# Substitutions in a nanobody against a HigB family toxin

The target is a type II toxin-antitoxin system HigB family toxin from unclassified Caldilineaceae.

Target sequence: MDLINEPIIDRAKRKHADARDWLTNWCHEVRSSSWENPDAVRNLFPRASILPDNRVVFRVKGNRYRLIVHIDYRKGIVVAVFFGTHAEYDEFNAREA

Starting nanobody, numbered sequentially: DVQLVESGGGLVQAGGSLGLSCAASGTISSENFMGWYRQAPGKQREMVATSFNDGQTLYADSAKGRFTISRDNAKNTVYLQMNSLKPEDTAVYYCNYEVYRPFKGPEDYWGQGTQVTVSS

In silico complex, binder last:
């Protein structure tokens, strides 16, 4: 898959040192994978939440952080759209509602 | 809302070149693709080239090596340089603005389309 909006991941690594190794491995898995459907994602990341409209929520460092992506399976792209703590996730979600 | 203004279509001979531009105005997101799709008679609309805000680009196989997408984020404008044009490139070219949000599905906005005709 092609990883789009990588600067959001780079900022997350700088802000949250404890997530850096997980995010580095996640980026590697994305780039080395050819996900055809949501089941392929869950095969690698069993705790990922599959949401409507091809959104996926990854749990980072247990439940400490959330990474939200959009996946276009036809284009073979993953677009990173959010990284934050559980509290930041709740605040952002309320603001977008 | 987003409004798109396309320009640059027309008639060109095979082997020629043509440049397209598209300016977006209104409520502009920082997480979006801007680019072009095309639709030839009797065919489905297909992606030609698109660019994300971070400068990453996607090309259809039919466009690789011949077309170049670029964007100016300060003007919210995307450009498509089309070289070595073929009659098979004849289509209506649509500007697309696709916004991505964490808690909603993606939203698409489309221009009115501009005709590109490549004669032999």
């Amino acid at each position: 898959m092609d990883l789009i909006n990588e600067p959001i991941i780079d900022r997350a690594k700088r802000k949250h040192a404890d997530a850096r190794d997980w995010l580095t491995n996640w980026c590697h898995e994305v780039r080395s994978s050819s996900w055809e459907n949501p089941d392929a994602v869950r095969n690698l990341f069993p705790r990922a939440s599959i949401l409507p409209d091809n959104r996926v929520v990854f749990r980072v460092k247990g439940n400490r952080y959330r990474l939200i992506v959009h996946i276009d399976y036809r284009k073979g792209i993953v677009v990173a759209v959010f990284f934050g703590t559980h509290a930041e996730y709740d605040e952002f979600n309320a603001r977008e509602a | 809302d987003v409004q798109l203004v396309e320009s640059g279509g027309g008639l060109v001979q095979a082997g020629g070149s043509l440049g397209l531009s598209c300016a977006a105005s209104g409520t502009i997101s920082s997480e979006n693709f801007m680019g072009w799709y095309r639709q030839a008679p009797g065919k489905q609309r297909e992606m030609v080239a698109t660019s994300f805000n971070d400068g990453q680009t996607l090309y259809a196989d039919s466009a690789k090596g011949r077309f170049t997408i670029s964007r100016d984020n300060a003007k919210n404008t995307v450009y498509l340089q089309m070289n070595s044009l073929k009659p098979e490139d004849t289509a209506v070219y649509y500007c697309n603005y696709e916004v991505y949000r964490p808690f909603k599905g993606p939203e698409d906005y489309w221009g009115q389309g501009t005709q590109v005709t490549v004669s032999s």

All structures and effects described here are predictions from a structural model, plausible but not verified by experiment.

## The CDR3 loop and CDR2

Q: What does G105P/P106K, in the nanobody's CDR3, do to the starting design?

A: The design is expected to be a stronger binder and becomes the reference, on which further substitutions are made. G105 only grazes target D53, R55 and H70, whereas P105 packs against target D53. Position 106 remains peripheral, and binder L58 loses its contact with target I77. Proline may help by stiffening the loop, but the two substitutions cannot be credited separately.

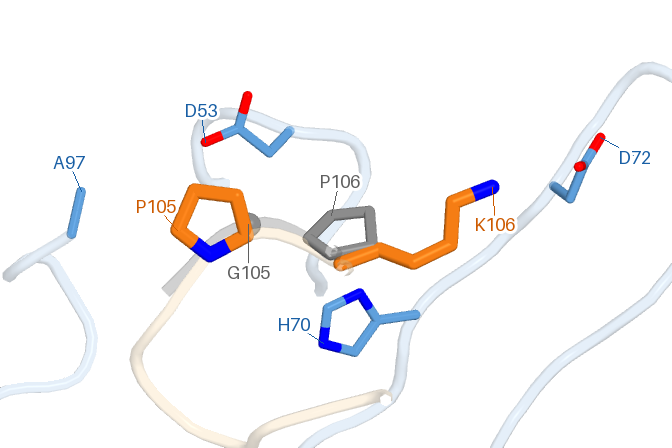
G105P/P106K near target D53, H70, D72 and A97, with old side chains in gray, new ones in orange and target residues in blue. The close-ups each come from a single predicted structure, whose polar contacts are dashed; a bond that most other predictions lack is treated as absent in the text.

Q: What about K104R, in the same loop?

A: It is predicted to be neutral, and the reference stays. Both side chains are long and positive, and both merely brush target R55, H70 and E96.

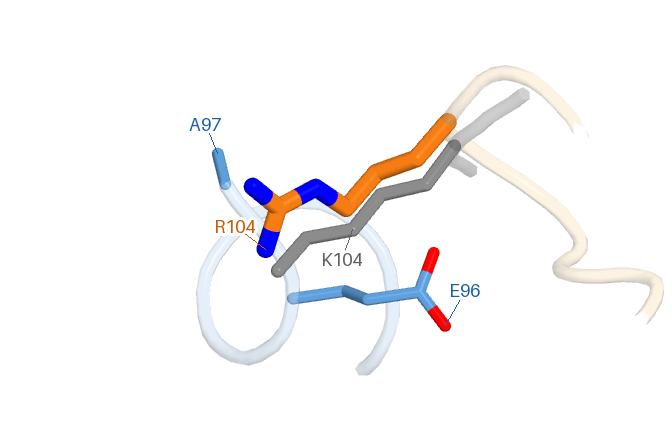
K104R near target E96 and A97.

Q: How does F52Q/F103M, spanning CDR2 and CDR3, compare?

A: This design is predicted to bind more weakly and is dropped. Binder F52 packs on target I4, while Q52 hydrogen-bonds to target N5 instead. M103 keeps the contacts of F103 with target I68, Y89, F92 and N93, and adds E96. Exchanging nonpolar packing at 52 for a hydrogen bond may be a poor trade, though neither substitution is tested alone.

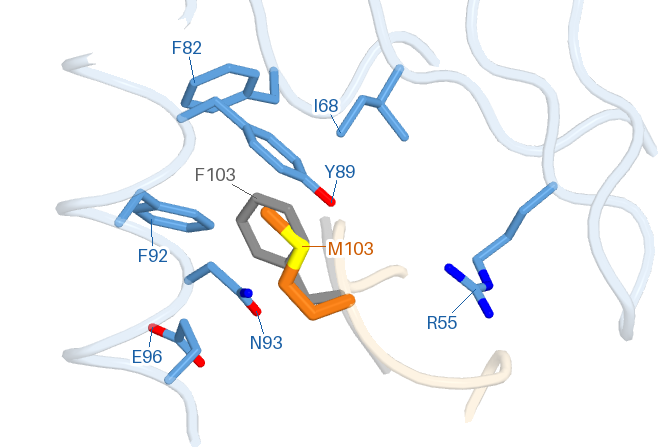
F103M among target I68, F82, Y89, F92, N93 and E96.

Q: What happens with P102W/F103M at the CDR3 tip?

A: The pair is predicted to be deleterious and is not kept. W102 retains proline's contacts with target V81 and F82 and also reaches I68 and F92. M103 gains a backbone hydrogen bond to target R55 but lacks phenylalanine's contacts with I68 and Y89. The bulky tryptophan may crowd its neighbor out of that pocket.

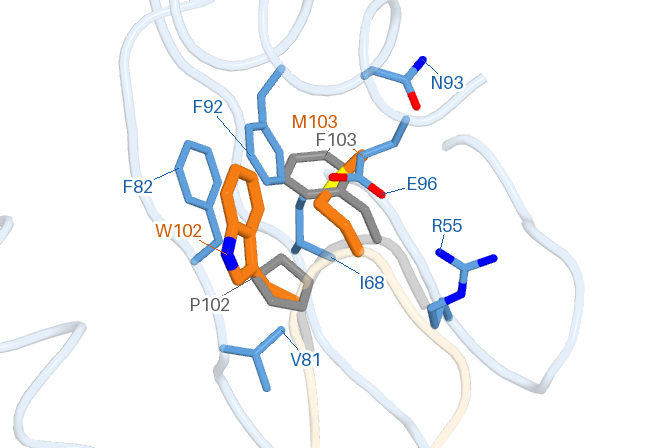
P102W/F103M beside target R55, I68, V81, F82 and F92.

## The stem and tip of CDR3, with CDR2

Q: What is the effect of E98V, at the base of CDR3?

A: A weaker binder is expected, so E98 stays. Glutamate forms a salt bridge with target K75, whereas the short, uncharged valine makes no lasting target contact. Binder K104 and K106 pick up contacts with target E96 and D53, respectively, but these apparently do not compensate.

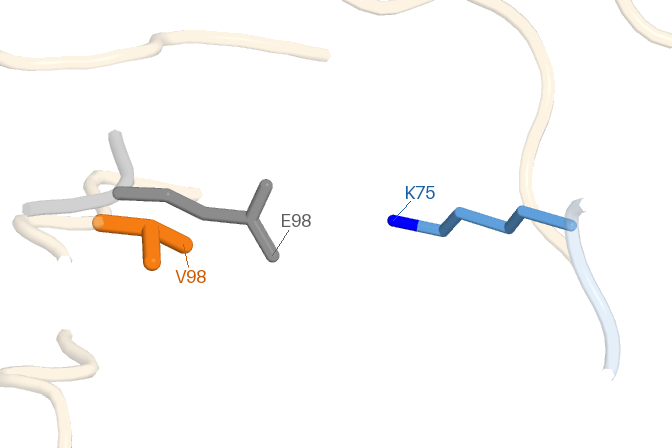
E98V opposite target K75.

Q: How does Y100W/F103D fare in CDR3?

A: It is predicted to bind more weakly, leaving the reference unchanged. W100 packs on target H70 and V79, as tyrosine does. D103, however, hardly reaches the pocket that F103 fills, although binder P102 takes up contacts with target I68 and Y89. A small, negative side chain is the likelier cause, since the pocket is largely nonpolar and bordered by target E96, but W100 may contribute.

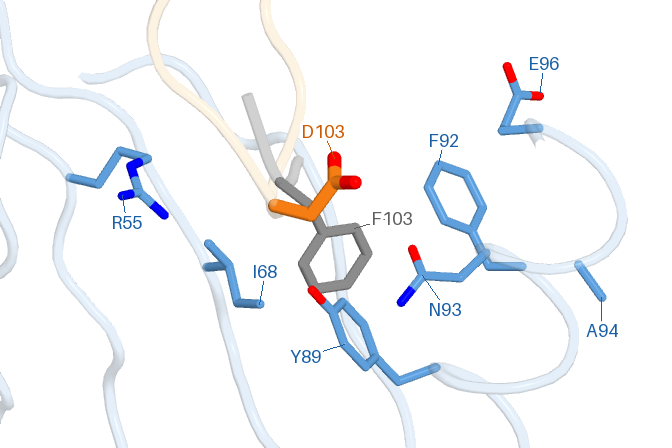
F103D near target R55, I68, Y89, F92, N93 and E96.

Q: What follows from combining CDR2's Q56K with E98V?

A: The combination is predicted to be deleterious and is discarded. Q56 only skims the target in the reference, while K56 hydrogen-bonds to the backbone of target L3, packs on I4 and forms a salt bridge with E6. V98 again gives up the bridge to target K75. The new contacts seem insufficient to offset that loss, and the effect of Q56K alone remains unknown.

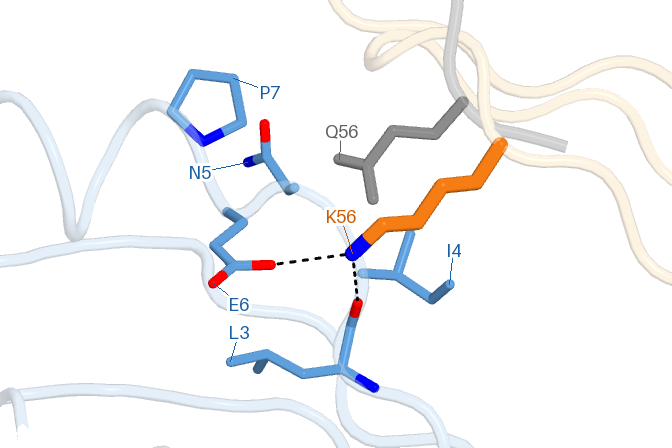
Q56K alongside target L3, I4, N5, E6 and P7.

Q: What does P102A/F103M do at the tip?

A: Little change in binding is predicted, and the reference stands. A102 packs on target V81 and F92 in place of V81 and F82, and its backbone hydrogen-bonds to target R55 and E96. M103 preserves the pocket contacts and adds packing and a backbone hydrogen bond with target E96. Methionine thus seems acceptable beside a small neighbor, which suggests that F52Q and P102W contribute to the earlier losses.

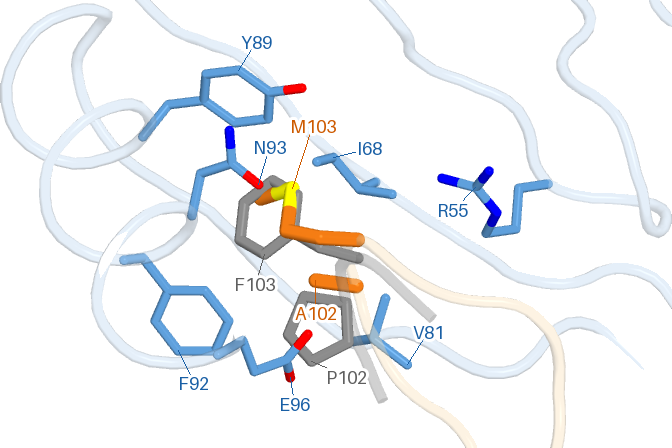
P102A/F103M among target R55, I68, V81, Y89, F92 and E96.

## CDR1 and the CDR3 tip

Q: What is the result of E31I in CDR1?

A: The design is predicted to bind more tightly and becomes the new reference. E31 has only a glancing contact with target N5, while I31 packs on target V81, and binder F33 gains contact with target I77. A branched hydrocarbon probably suits this nonpolar strand surface better than a carboxylate, which prefers to stay in water.

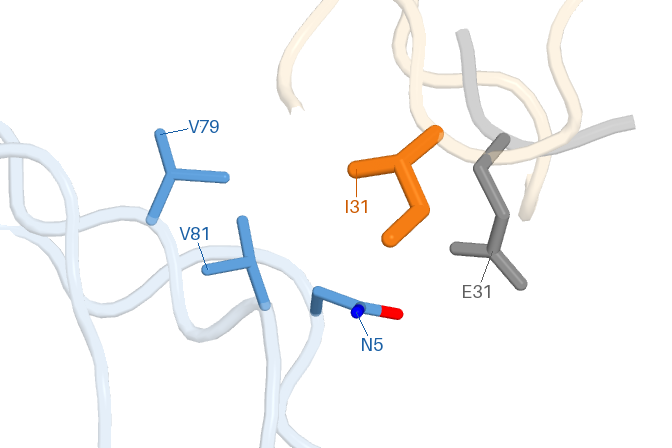
E31I near target N5, V79 and V81.

Q: How does F103W compare with this reference?

A: It is expected to be a weaker binder, so F103 remains. Tryptophan packs on the same target residues, I68, Y89, F92, N93 and E96, but the backbone hydrogen bond to E96 disappears. The larger ring may shift the loop, although the similar contacts leave the cause uncertain.

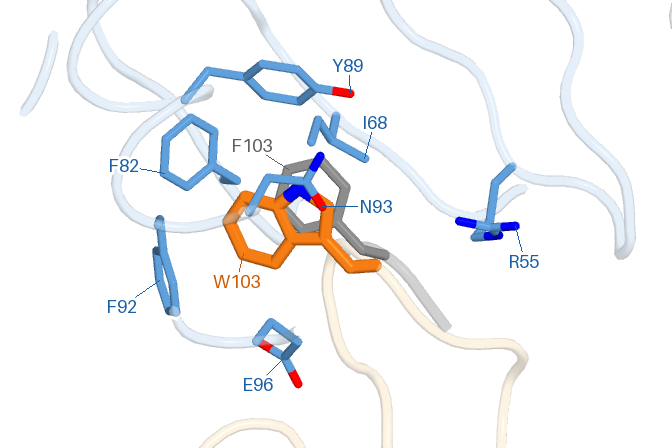
F103W among target I68, F82, Y89, F92, N93 and E96.

Q: What does K104R do with I31 in place?

A: It is again predicted to be neutral and is not adopted. K104 now packs on target E96, whereas R104 hydrogen-bonds to the backbone of target A97, apparently an even exchange.

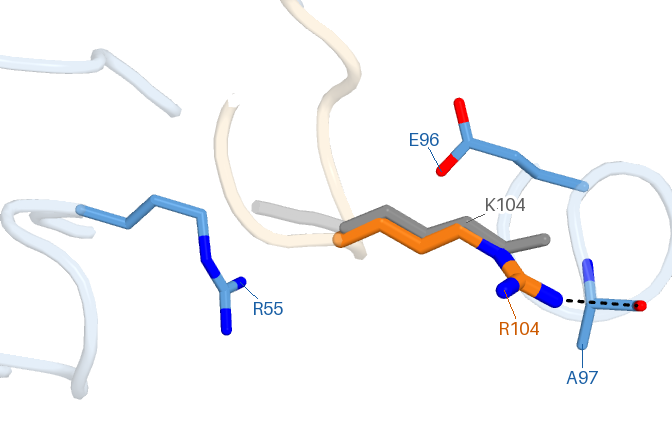
K104R near target R55, E96 and A97.

## The CDR3 stem

Q: What happens with E98W?

A: The design is predicted to bind far more weakly and is set aside. The salt bridge to target K75 is lost, and tryptophan finds no stable target contact, although binder N53 and D54 gain contacts with target N5. Both uncharged replacements point to the value of the bridge, and tryptophan's bulk may add to the cost.

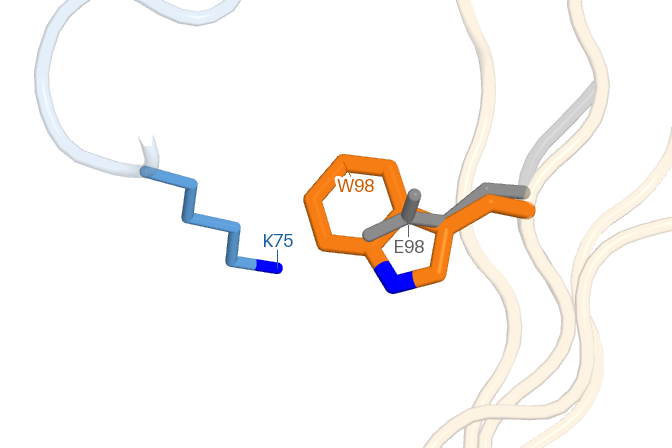
E98W opposite target K75.

Q: What is the effect of Y100F?

A: Predicted binding is about the same, and the reference keeps Y100. Phenylalanine packs on target H70 and V79 just as tyrosine does, so the hydroxyl appears dispensable.

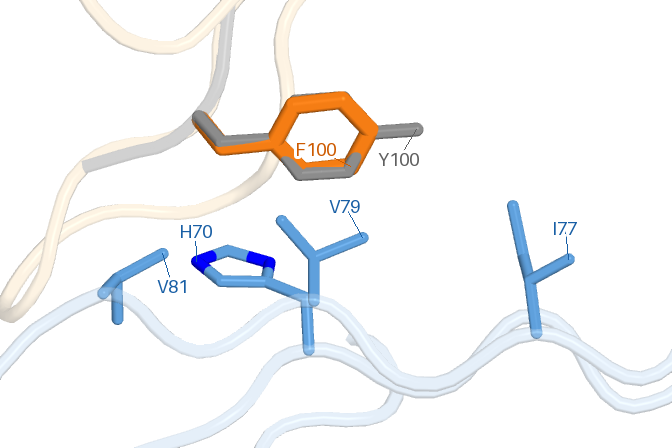
Y100F beside target H70, I77, V79 and V81.

Q: And Y100T?

A: A much weaker binder is expected, and the design is dropped. The model cannot place this nanobody reliably, so its contacts cannot be interpreted. Given the Y100F result, threonine is probably too small to replace the ring lying against target H70 and V79.

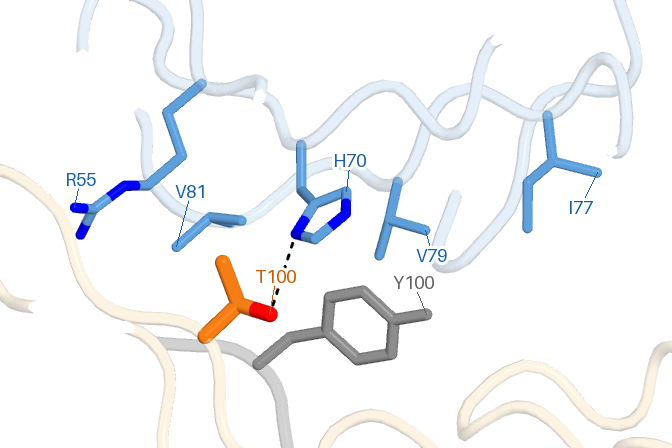
Y100T near target R55, H70, I77, V79 and V81.

## The surface around target V81

Q: How does I31Y fare in CDR1?

A: It is predicted to be deleterious, and I31 is retained. Tyrosine packs on target N5 and gives up isoleucine's contact with target V81. Since glutamate also misses V81, the position seems to reward a compact nonpolar side chain that can reach it.

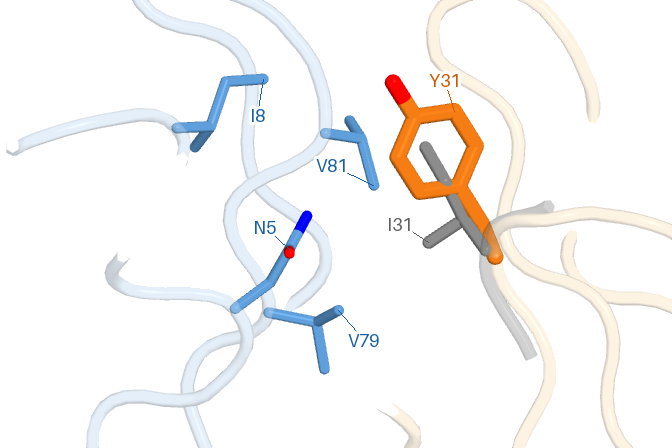
I31Y near target N5, I8, V79 and V81.

Q: What does P102R do at the CDR3 tip?

A: This substitution is predicted to be beneficial and is carried into the reference. Arginine keeps proline's packing on target V81 and F82, loses its contacts with R55 and F92, and forms a salt bridge with target E96. Binder F103 gains contacts with target F82 and A97, while binder E98 now lies near the like-charged target D72. Arginine's flexible stem probably covers the nonpolar surface without crowding F103, leaving its charged end to pair with the glutamate.

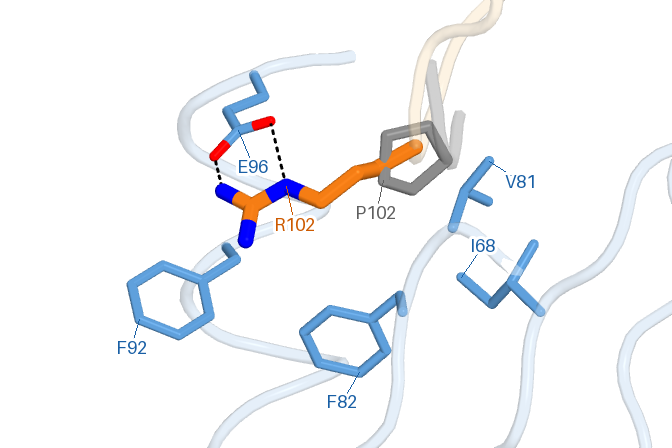
P102R among target I68, V81, F82, F92 and E96.

## What the target wants from a binder

The best design carries E31I/P102R/G105P/P106K and is predicted to bind far more tightly than the starting nanobody.

Final sequence: DVQLVESGGGLVQAGGSLGLSCAASGTISSINFMGWYRQAPGKQREMVATSFNDGQTLYADSAKGRFTISRDNAKNTVYLQMNSLKPEDTAVYYCNYEVYRRFKPKEDYWGQGTQVTVSS

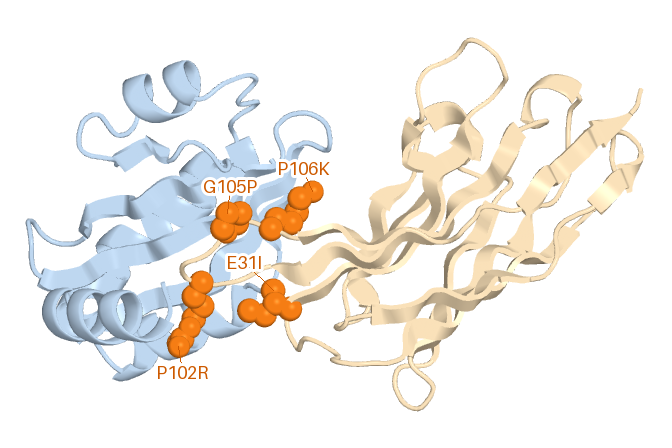
The whole final complex, with the target in pale blue, the binder in pale orange and side chains that differ from the start as orange spheres.

The predictions favor an interface carried mainly by CDR3. Binder position 98 needs a negative side chain for target K75, and 100 an aromatic ring, tyrosine or phenylalanine, against target H70 and V79. At 102, arginine combines packing on target V81 and F82 with a bridge to E96. At 103, phenylalanine suits the pocket lined by target I68, Y89 and F92, with methionine tolerated alongside A102. Lysine and arginine serve equally at 104, and P105 and K106 are favored as a pair.

Outside CDR3, the predictions favor isoleucine at 31 against target V81. Binder F33, F52 and L58 cover target I4 and I77, and Y37 hydrogen-bonds to target K75, although none of these is tested alone.

The model disfavors valine or tryptophan at 98, threonine at 100, tryptophan at 103 and tyrosine at 31. F52Q, P102W and F103D also warrant caution, though each appears only with another substitution. New contacts elsewhere are not predicted to make up for losing the salt bridge to target K75.